# Tuning an antibody against a Novosphingobium head-tail adaptor

The target is a head-tail adaptor from an unclassified Novosphingobium, and the sequence here may be just one domain of it. The binding site spans strands and loops, mixing greasy side chains with polar and charged ones.

Target sequence: MIAGRLTMRAAIERNEATGSDAWNAPAAPVFVSIGEPVACFIWSEKAADLVDGGKNAETETYRALFALAAPIQPRDVITTVKNRAGVEVLPGRIEIMGPIQRKHTHLECNLRRIS

Starting antibody Fv: VH: EVQLVESGGGLVQPKGSLKLSCAASGFTFSNFSMNWVRQAPGKGLEWVARIRSRVLNYATYYADSVKDRFTISRDDSQSMLYLQMNNLKTEDTAMYYCVREPLTSPSYTDEEKTRYWGQGTLVTVSA VL: DIQMTQSTSSLSASLGDRVTISCRASQDIYALLNWYQQKPDGTVKVLIYYANQLASGVPSRFSGSGSGTDYSLTISNLEQEDIATYFCQQTEGDPFTFGGGTKLEIK

Folding the sequences together gives this model.
């Protein structure tokens, strides 16, 4: 059962500065919480492409499972991830990368650390 | 100072209608999801309806007991939350509270991370 | 829906006592649990959020604990102003549901 595997809770923000300002620079982002934490399971995949003599050896990518009903979108930012005991387990800001794949029982996507 | 002030309660007959309002001040209303919660006399608290913030496109949710009879709405330009109640029943008699959901990221202030309640407005449905 | 149960509906205690109010969820709620105080006049304020975080302006004699499905609110050094009904609420899943309440009376 997928619900039993979604053992983490993520606080998520969304950028409200949707883009009509394309002139000199992107409009400054305005991130706003989307509410209560969202059920997820996040893990690190450290399979790096070692094409350039280890240039990618320390590349850390994350993948996540989310509940099918999770209101996530690409470019949303995860600001806090807590485990079952309420302890923070992934520091920093982490971006949800598109595309978000809809599977039979869950959503699945890549994540990227941005700070 | 966060303030939530409900109004529009009163005495109404069964099958009647009533519209509740909640005037919000002291915070950026559009950033917050909002709820109506009720308490029948001598009973516990019951969630009634939820309307999400602007970033979640104002999605609405209802308790089964009020679905298709009640409509939650908001006017962000006036910082107002509403509950349109139709086809009222005696079991809808309750104190109705306006409740602000918190924001959850670490960068928000303690005030923004606090769930606030209004004082309530009483609705009595009796023949 | 997630059911929240407060098995004790009413509780009597003496001033200065330590009381504990219990709340059980029908499934894991991941510490997404609030405690509320409702005074006799009907006003409601939050005491605890995230199961154990004291809300701003709340006296330190209030504390929360628990994880998984079992949570509790503890009031130490009970005072006259603590006469109220105490509700838990889960915010893990829609709809956000409440416990039935525990009315606290002073002997």
């Amino acid at each position: 059962m997928i619900a039993g595997r979604l053992t983490m809770r993520a606080a998520i923000e969304r950028n409200e500065a949707t883009g009509s300002d394309a002139w000199n620079a992107p409009a400054a982002p305005v991130f706003v919480s989307i509410g209560e934490p969202v059920a997820c399971f996040i893990w690190s995949e450290k399979a790096a492409d070692l094409v350039d003599g280890g240039k990618n050896a320390e590349t850390e990518t994350y993948r996540a499972l989310f509940a099918l009903a999770a209101p996530i979108q690409p470019r949303d930012v995860i600001t806090t991830v807590k485990n079952r005991a309420g302890v923070e387990v992934l520091p920093g800001r982490i971006e949800i990368m598109g595309p978000i794949q809809r599977k039979h029982t869950h959503l699945e996507c890549n994540l990227r650390r941005i700070s | 100072e966060v303030q939530l002030v409900e109004s529009g309660g009163g005495l109404v007959q069964p099958k009647g209608s009533l519209k509740l309002s909640c005037a919000a001040s002291g915070f950026t209303f559009s950033n917050f999801s909002m709820n109506w919660v009720r308490q029948a006399p001598g009973k516990g608290l019951e969630w009634v309806a939820r309307i999400r913030s602007r970033v979640l496109n104002y999605a609405t949710y209802y308790a089964d007991s009020v679905k298709d009879r009640f409509t939650i709405s908001r006017d962000d330009s006036q910082s107002m939350l509403y509950l349109q109640m139709n086809n009222l029943k005696t079991e809808d008699t309750a104190m109705y509270y306006c409740v602000r959901e918190p924001l959850t990221s670490p960068s928000y202030t303690d005030e923004e991370k606090t769930r606030y309640w209004g004082q309530g407005t009483l609705v009595t449905v009796s023949a | 829906d997630i059911q929240m149960t407060q098995s004790t509906s009413s509780l009597s205690a003496s001033l200065g006592d330590r009381v504990t109010i219990s709340c059980r969820a029908s499934q894991d709620i991941y510490a997404l649990l609030n405690w509320y105080q409702q005074k006799p006049d009907g006003t409601v304020k939050v005491l605890i959020y995230y199961a154990n975080q004291l809300a701003s302006g709340v006296p330190s004699r209030f504390s929360g604990s628990g994880s998984g499905t079992d949570y509790s609110l503890t009031i130490s050094n009970l005072e006259q102003e603590d006469i109220a009904t105490y509700f838990c609420q889960q915010t893990e899943g829609d709809p956000f549901t409440f416990g039935g309440g525990t009315k606290l009376e002073i002997k």

Numbering is sequential along each chain, and antibody residues are marked heavy or light. Each mutant is made from, and compared with, the current lead, meaning the best design so far. All structures and outcomes are model predictions, untested by experiment.

## Heavy L103->I

True or false: heavy L103->I would cost the antibody some of its binding.

Result: True, a large loss is predicted. In CDR-H3, the leucine rests against target S33. Isoleucine is equally greasy but branches closer to the backbone, which may suit this loop poorly. The mutant has no reliable pose to confirm that.

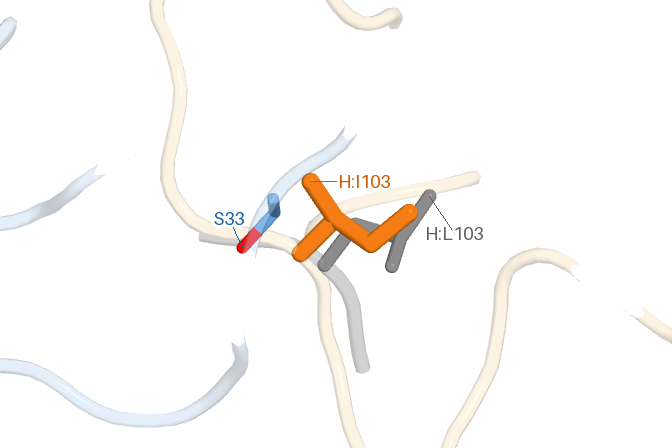
Heavy L103->I beside target S33, with the old side chain gray, the new one orange and the target blue. These views use one predicted model apiece and draw its polar contacts as dashes; the text follows the consensus of the predictions, so the two can differ.

## Heavy L103->F

Should we worry that heavy L103->F might wreck binding?

Result: Yes, binding is predicted to worsen, though less than with isoleucine. An aromatic ring replaces the leucine beside target S33. It may be hard to accommodate in the starting design, but the bound structure is too uncertain to show why.

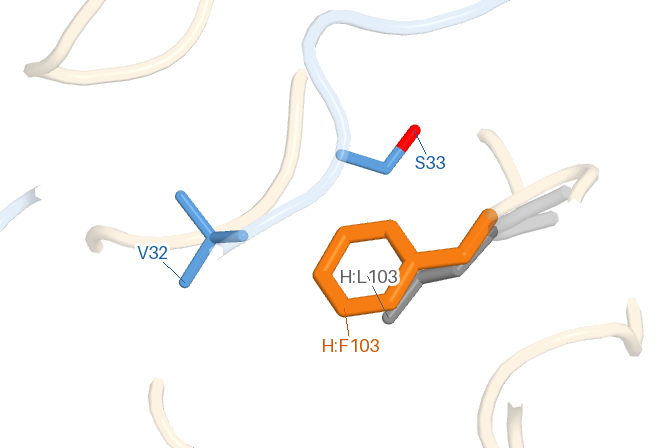
Heavy L103->F with target V32 and S33.

## Heavy L56->Y

Does heavy L56->Y cost us anything in binding?

Result: Yes, predicted binding drops sharply. This CDR-H2 leucine lies against target I34 and P71, a hydrophobic patch. The mutant cannot be placed with confidence, but tyrosine is plausibly too bulky or too polar for that spot.

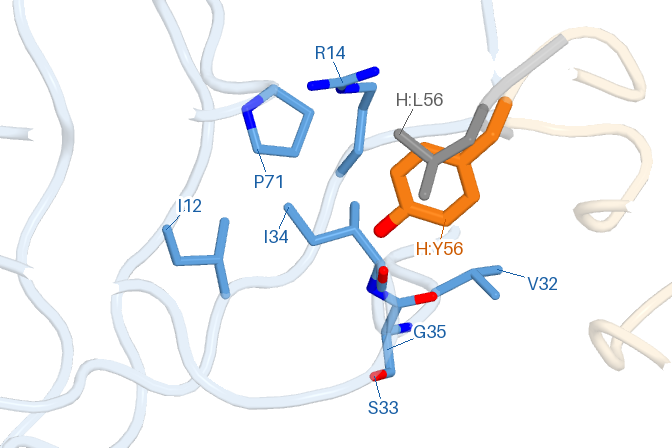
Heavy L56->Y laid onto the earlier design's pose, among target residues including R14, I34 and P71.

## Light Y30->E

True or false: with light Y30->E, the antibody no longer binds as well as the current lead.

Result: True, it is predicted to bind far less well. The CDR-L1 tyrosine leans on target T7, R9 and R84. Glutamate might seem a natural partner for those arginines, yet no convincing pose emerges. The ring's broad surface probably matters more than extra charge, since light E92 and D28 already pair with them.

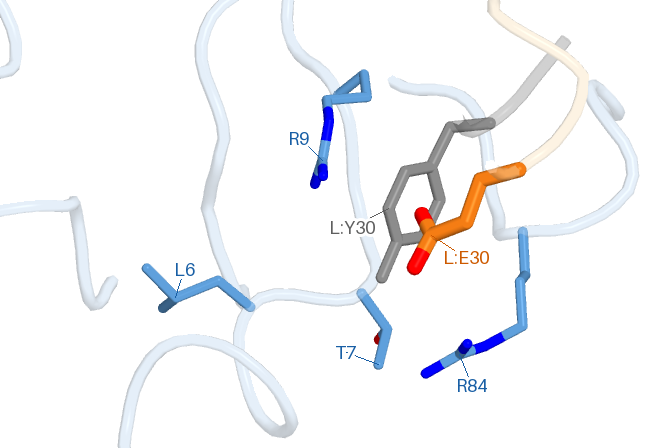
Light Y30->E laid onto the earlier design's pose, with target L6, T7, R9 and R84.

## Heavy R54->Y

Would heavy R54->Y hurt how the antibody sticks to the target?

Result: Yes, it is predicted to hurt badly. The CDR-H2 arginine lies along target E16 and forms a salt bridge with it. Neutral tyrosine cannot replace that pairing, which is a likely cause, although the mutant's own contacts remain unclear.

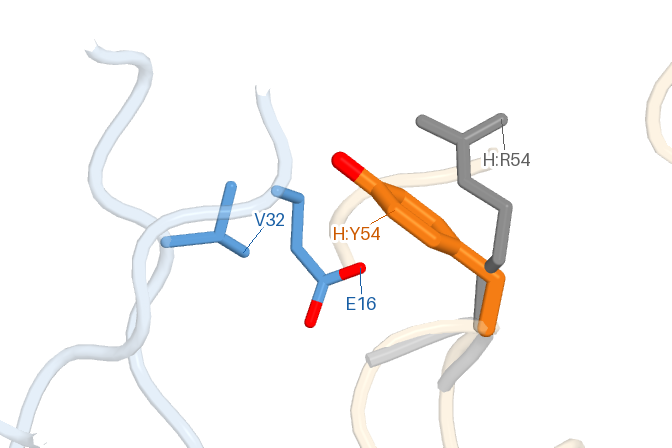
Heavy R54->Y with target E16 and V32.

## Heavy P106->N

Will the target be bound less tightly after heavy P106->N?

Result: No, about equally tightly in the model. This CDR-H3 proline only grazes target T79 and T80, while asparagine brushes target T80 and E88. Neither seems to contribute much, and the starting design remains the current lead.

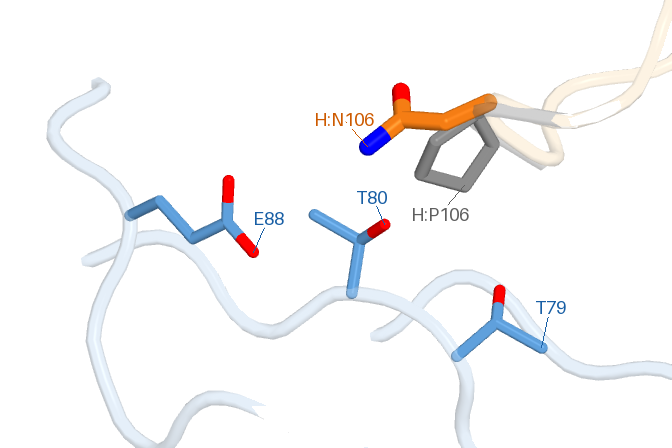
Heavy P106->N with target T79, T80 and E88.

## Heavy T104->V

True or false: heavy T104->V would cost the antibody some binding.

Result: False; it gains predicted binding. The CDR-H3 threonine hydrogen-bonds to the backbone of target G35. Valine, similar in shape but with a methyl in place of the hydroxyl, gives up that bond and nestles against target A11 and G35. Heavy V55 also gains a backbone hydrogen bond to target E16.

These small target residues may reward snug nonpolar contact more than a polar bond. The mutant becomes the current lead.

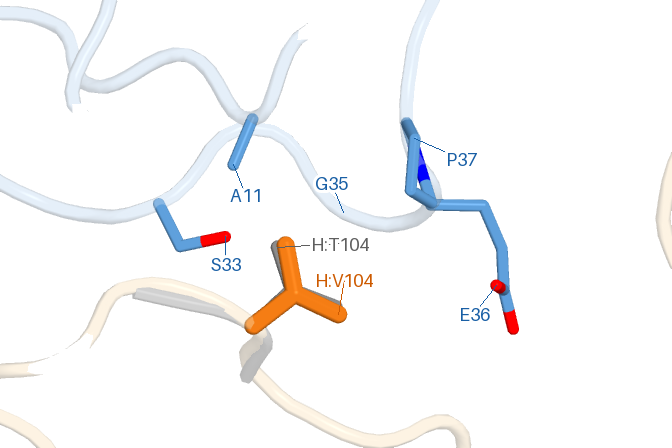
Heavy T104->V with target A11, S33, G35, E36 and P37.

## Heavy L56->Y alongside heavy V104

Is there reason to fear heavy L56->Y with heavy V104 in place?

Result: Yes, binding is again predicted to be far worse. The leucine still sits on target I34 and P71, and tyrosine again yields no trustworthy pose. The change in CDR-H3 apparently does nothing to help a ring fit here.

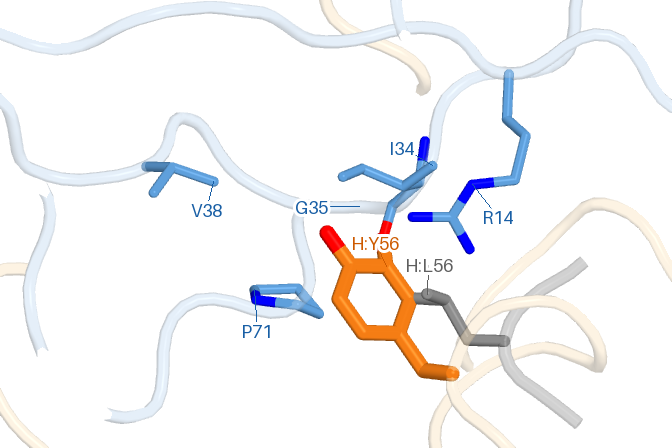
Heavy L56->Y with target R14, I34, G35, V38 and P71.

## Heavy N31->R

Does heavy N31->R cost any binding?

Result: No, predicted binding improves. The CDR-H1 asparagine touches target V32. Arginine keeps that contact and adds a salt bridge to target E16, so its reach and positive charge probably explain the gain. Meanwhile, heavy V55 trades its backbone hydrogen bond to target E16 for contact with target V32. The current lead now carries heavy R31 and V104.

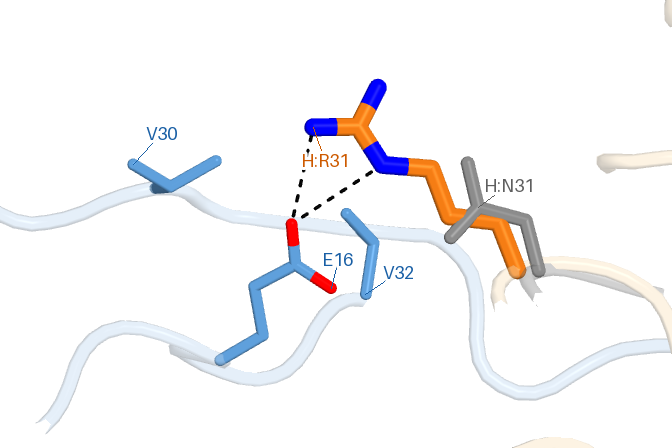
Heavy N31->R with target E16, V30 and V32.

## Heavy R31->V

True or false: with heavy R31->V, binding falls short of the current lead's.

Result: True, the mutant is expected to bind less well. Short, uncharged valine loses the salt bridge to target E16 and only skims target V32 and S33. This supports the idea that length and charge matter here, and arginine stays.

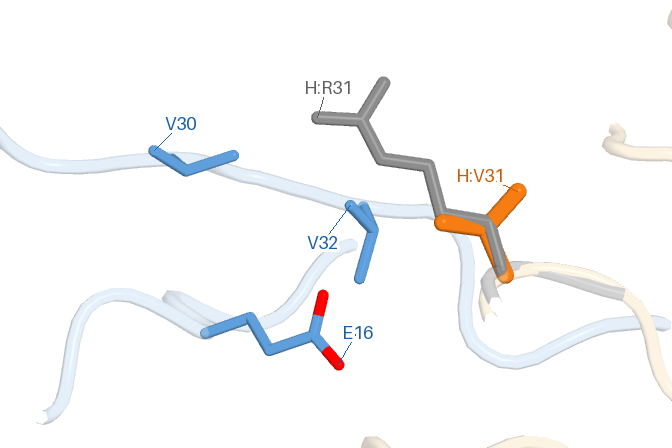
Heavy R31->V with target E16, V30 and V32.

## Heavy L103->F alongside heavy R31 and V104

Would heavy L103->F hurt the current lead's hold on the target?

Result: No, this time it is predicted to help. Phenylalanine rests on target S33 just as leucine does, so the contact changes lie elsewhere. Heavy Y108 now presses against target E13 and hydrogen-bonds to it, while heavy S105 loses its bond to that residue. Heavy R31 adds packing against target E16.

The same substitution lowers predicted binding in the starting design. Heavy V104, heavy R31 or both may let the loop accommodate the ring, but no mutant separates their roles. Heavy F103 joins the current lead.

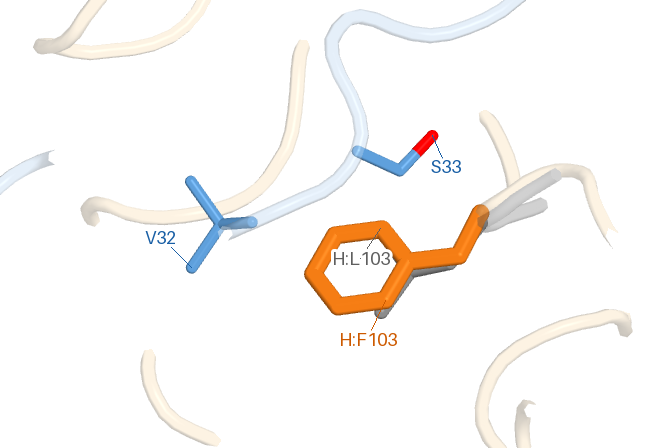
Heavy L103->F with target V32 and S33.

## Heavy S33->F

Will the target be held less tightly after heavy S33->F?

Result: Yes, less tightly, according to the prediction. This CDR-H1 serine has no lasting contact with the target, whereas phenylalanine reaches target I34 and G35. However, heavy R52 loses its hydrogen bond to the backbone of target I34, heavy V104 loses contact with target G35, and heavy E101 comes close to the similarly negative target E36. The ring seems to disturb more than it adds, so serine stays.

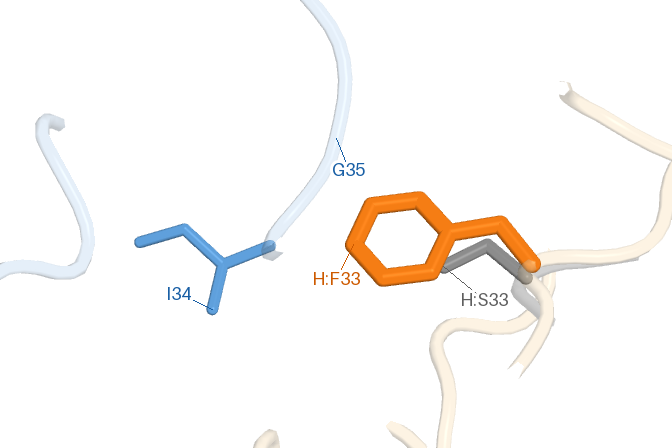
Heavy S33->F with target I34 and G35.

## Light L32->Y

True or false: light L32->Y would give up some binding.

Result: True, and the predicted loss is large. Both side chains meet target P37 from CDR-L1. With tyrosine, though, heavy V104 loses its backbone hydrogen bond to target S33, heavy Y108 its packing against target E13, and light Y30 its contact with target T7. The larger side chain may shift how the whole antibody sits, and it is not kept.

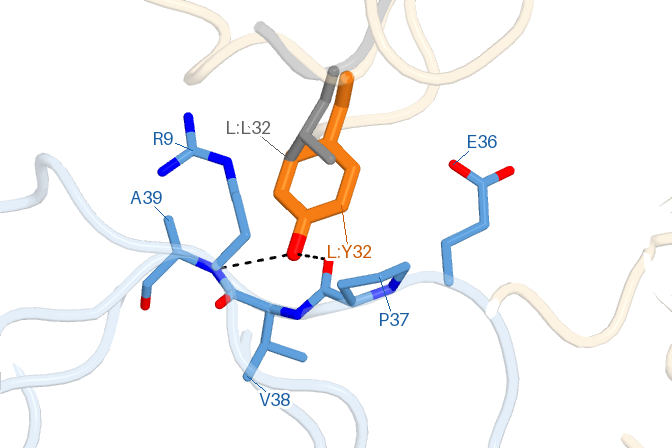
Light L32->Y with the old antibody laid onto the new pose, near target R9, E36, P37, V38 and A39.

## Heavy L56->V

Should we be worried about binding with heavy L56->V?

Result: Yes, it is predicted to worsen greatly. Valine is still hydrophobic but may be too short to reach target I34 and P71 as leucine does. No dependable pose is available to check. With tyrosine also faring poorly, this position seems to need leucine's particular shape.

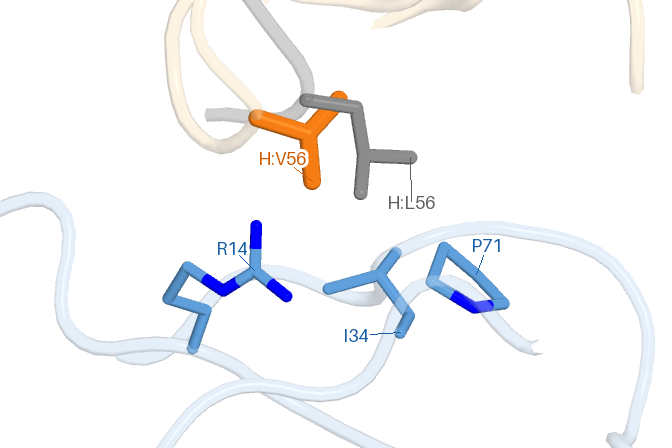
Heavy L56->V with target R14, I34 and P71.

## Heavy P106->S

Does heavy P106->S cost us any binding?

Result: No real cost; predicted binding holds. Proline only brushes target T80, and serine makes no consistent contact. As with asparagine, there seems to be little to gain or lose here, and the current lead keeps its proline.

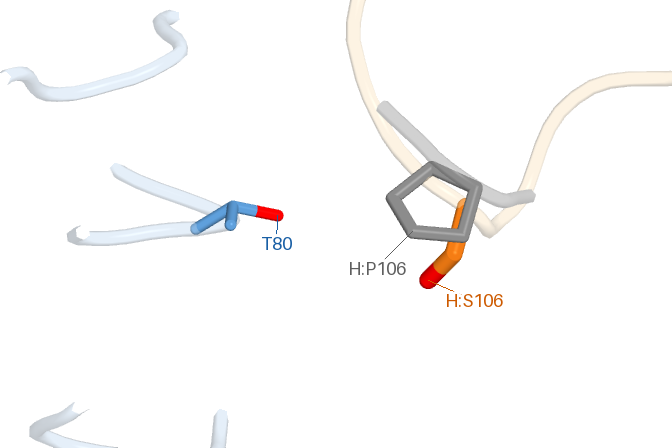
Heavy P106->S with target T80.

## The final design and what this target wants

The best design carries heavy N31->R, L103->F and T104->V. It is predicted to bind far better than the start, with moderate confidence in the modelled interface.

Final sequence: VH: EVQLVESGGGLVQPKGSLKLSCAASGFTFSRFSMNWVRQAPGKGLEWVARIRSRVLNYATYYADSVKDRFTISRDDSQSMLYLQMNNLKTEDTAMYYCVREPFVSPSYTDEEKTRYWGQGTLVTVSA VL: DIQMTQSTSSLSASLGDRVTISCRASQDIYALLNWYQQKPDGTVKVLIYYANQLASGVPSRFSGSGSGTDYSLTISNLEQEDIATYFCQQTEGDPFTFGGGTKLEIK

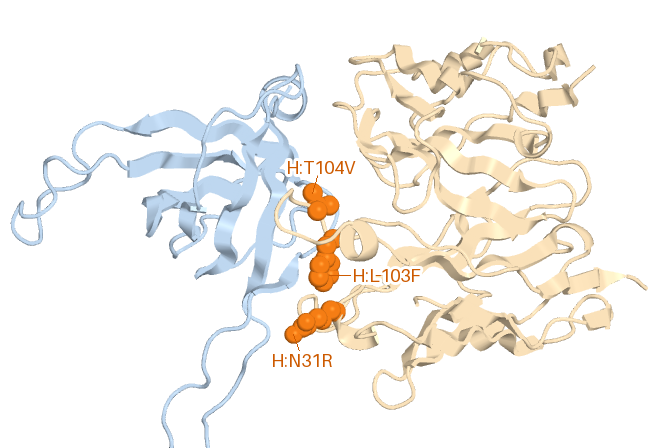
The whole final complex, with the target pale blue, the antibody pale orange and the side chains that differ from the start as orange spheres.

The predictions favor closely fitted nonpolar side chains along target S33 to P37. That means valine at heavy 104 against target A11, G35 and P37, leucine at heavy 56 against target I34 and P71, and leucine at light 32 against target P37. Phenylalanine at heavy 103, over target S33, is favored with heavy R31 and V104 present, but not in the starting design.

Around that core, they favor arginine at heavy 31 to pair with target E16, and tyrosine at light 30 across target T7, R9 and R84. Arginine is also preferred to tyrosine at heavy 54 in the starting design, although its salt bridge is absent from the final interface. Other polar links appear in the model but are not probed by substitution: heavy Y108 with target E13, heavy R115 and light T91 with target E36, light D28 with target R84, and light E92 with target R9.

The predictions argue against aromatic bulk at heavy 33, heavy 56 and light 32, valine at heavy 31 or 56, isoleucine at heavy 103 in the starting design, and glutamate at light 30. Heavy 106, at the fringe of the interface, accepts asparagine or serine with little predicted effect.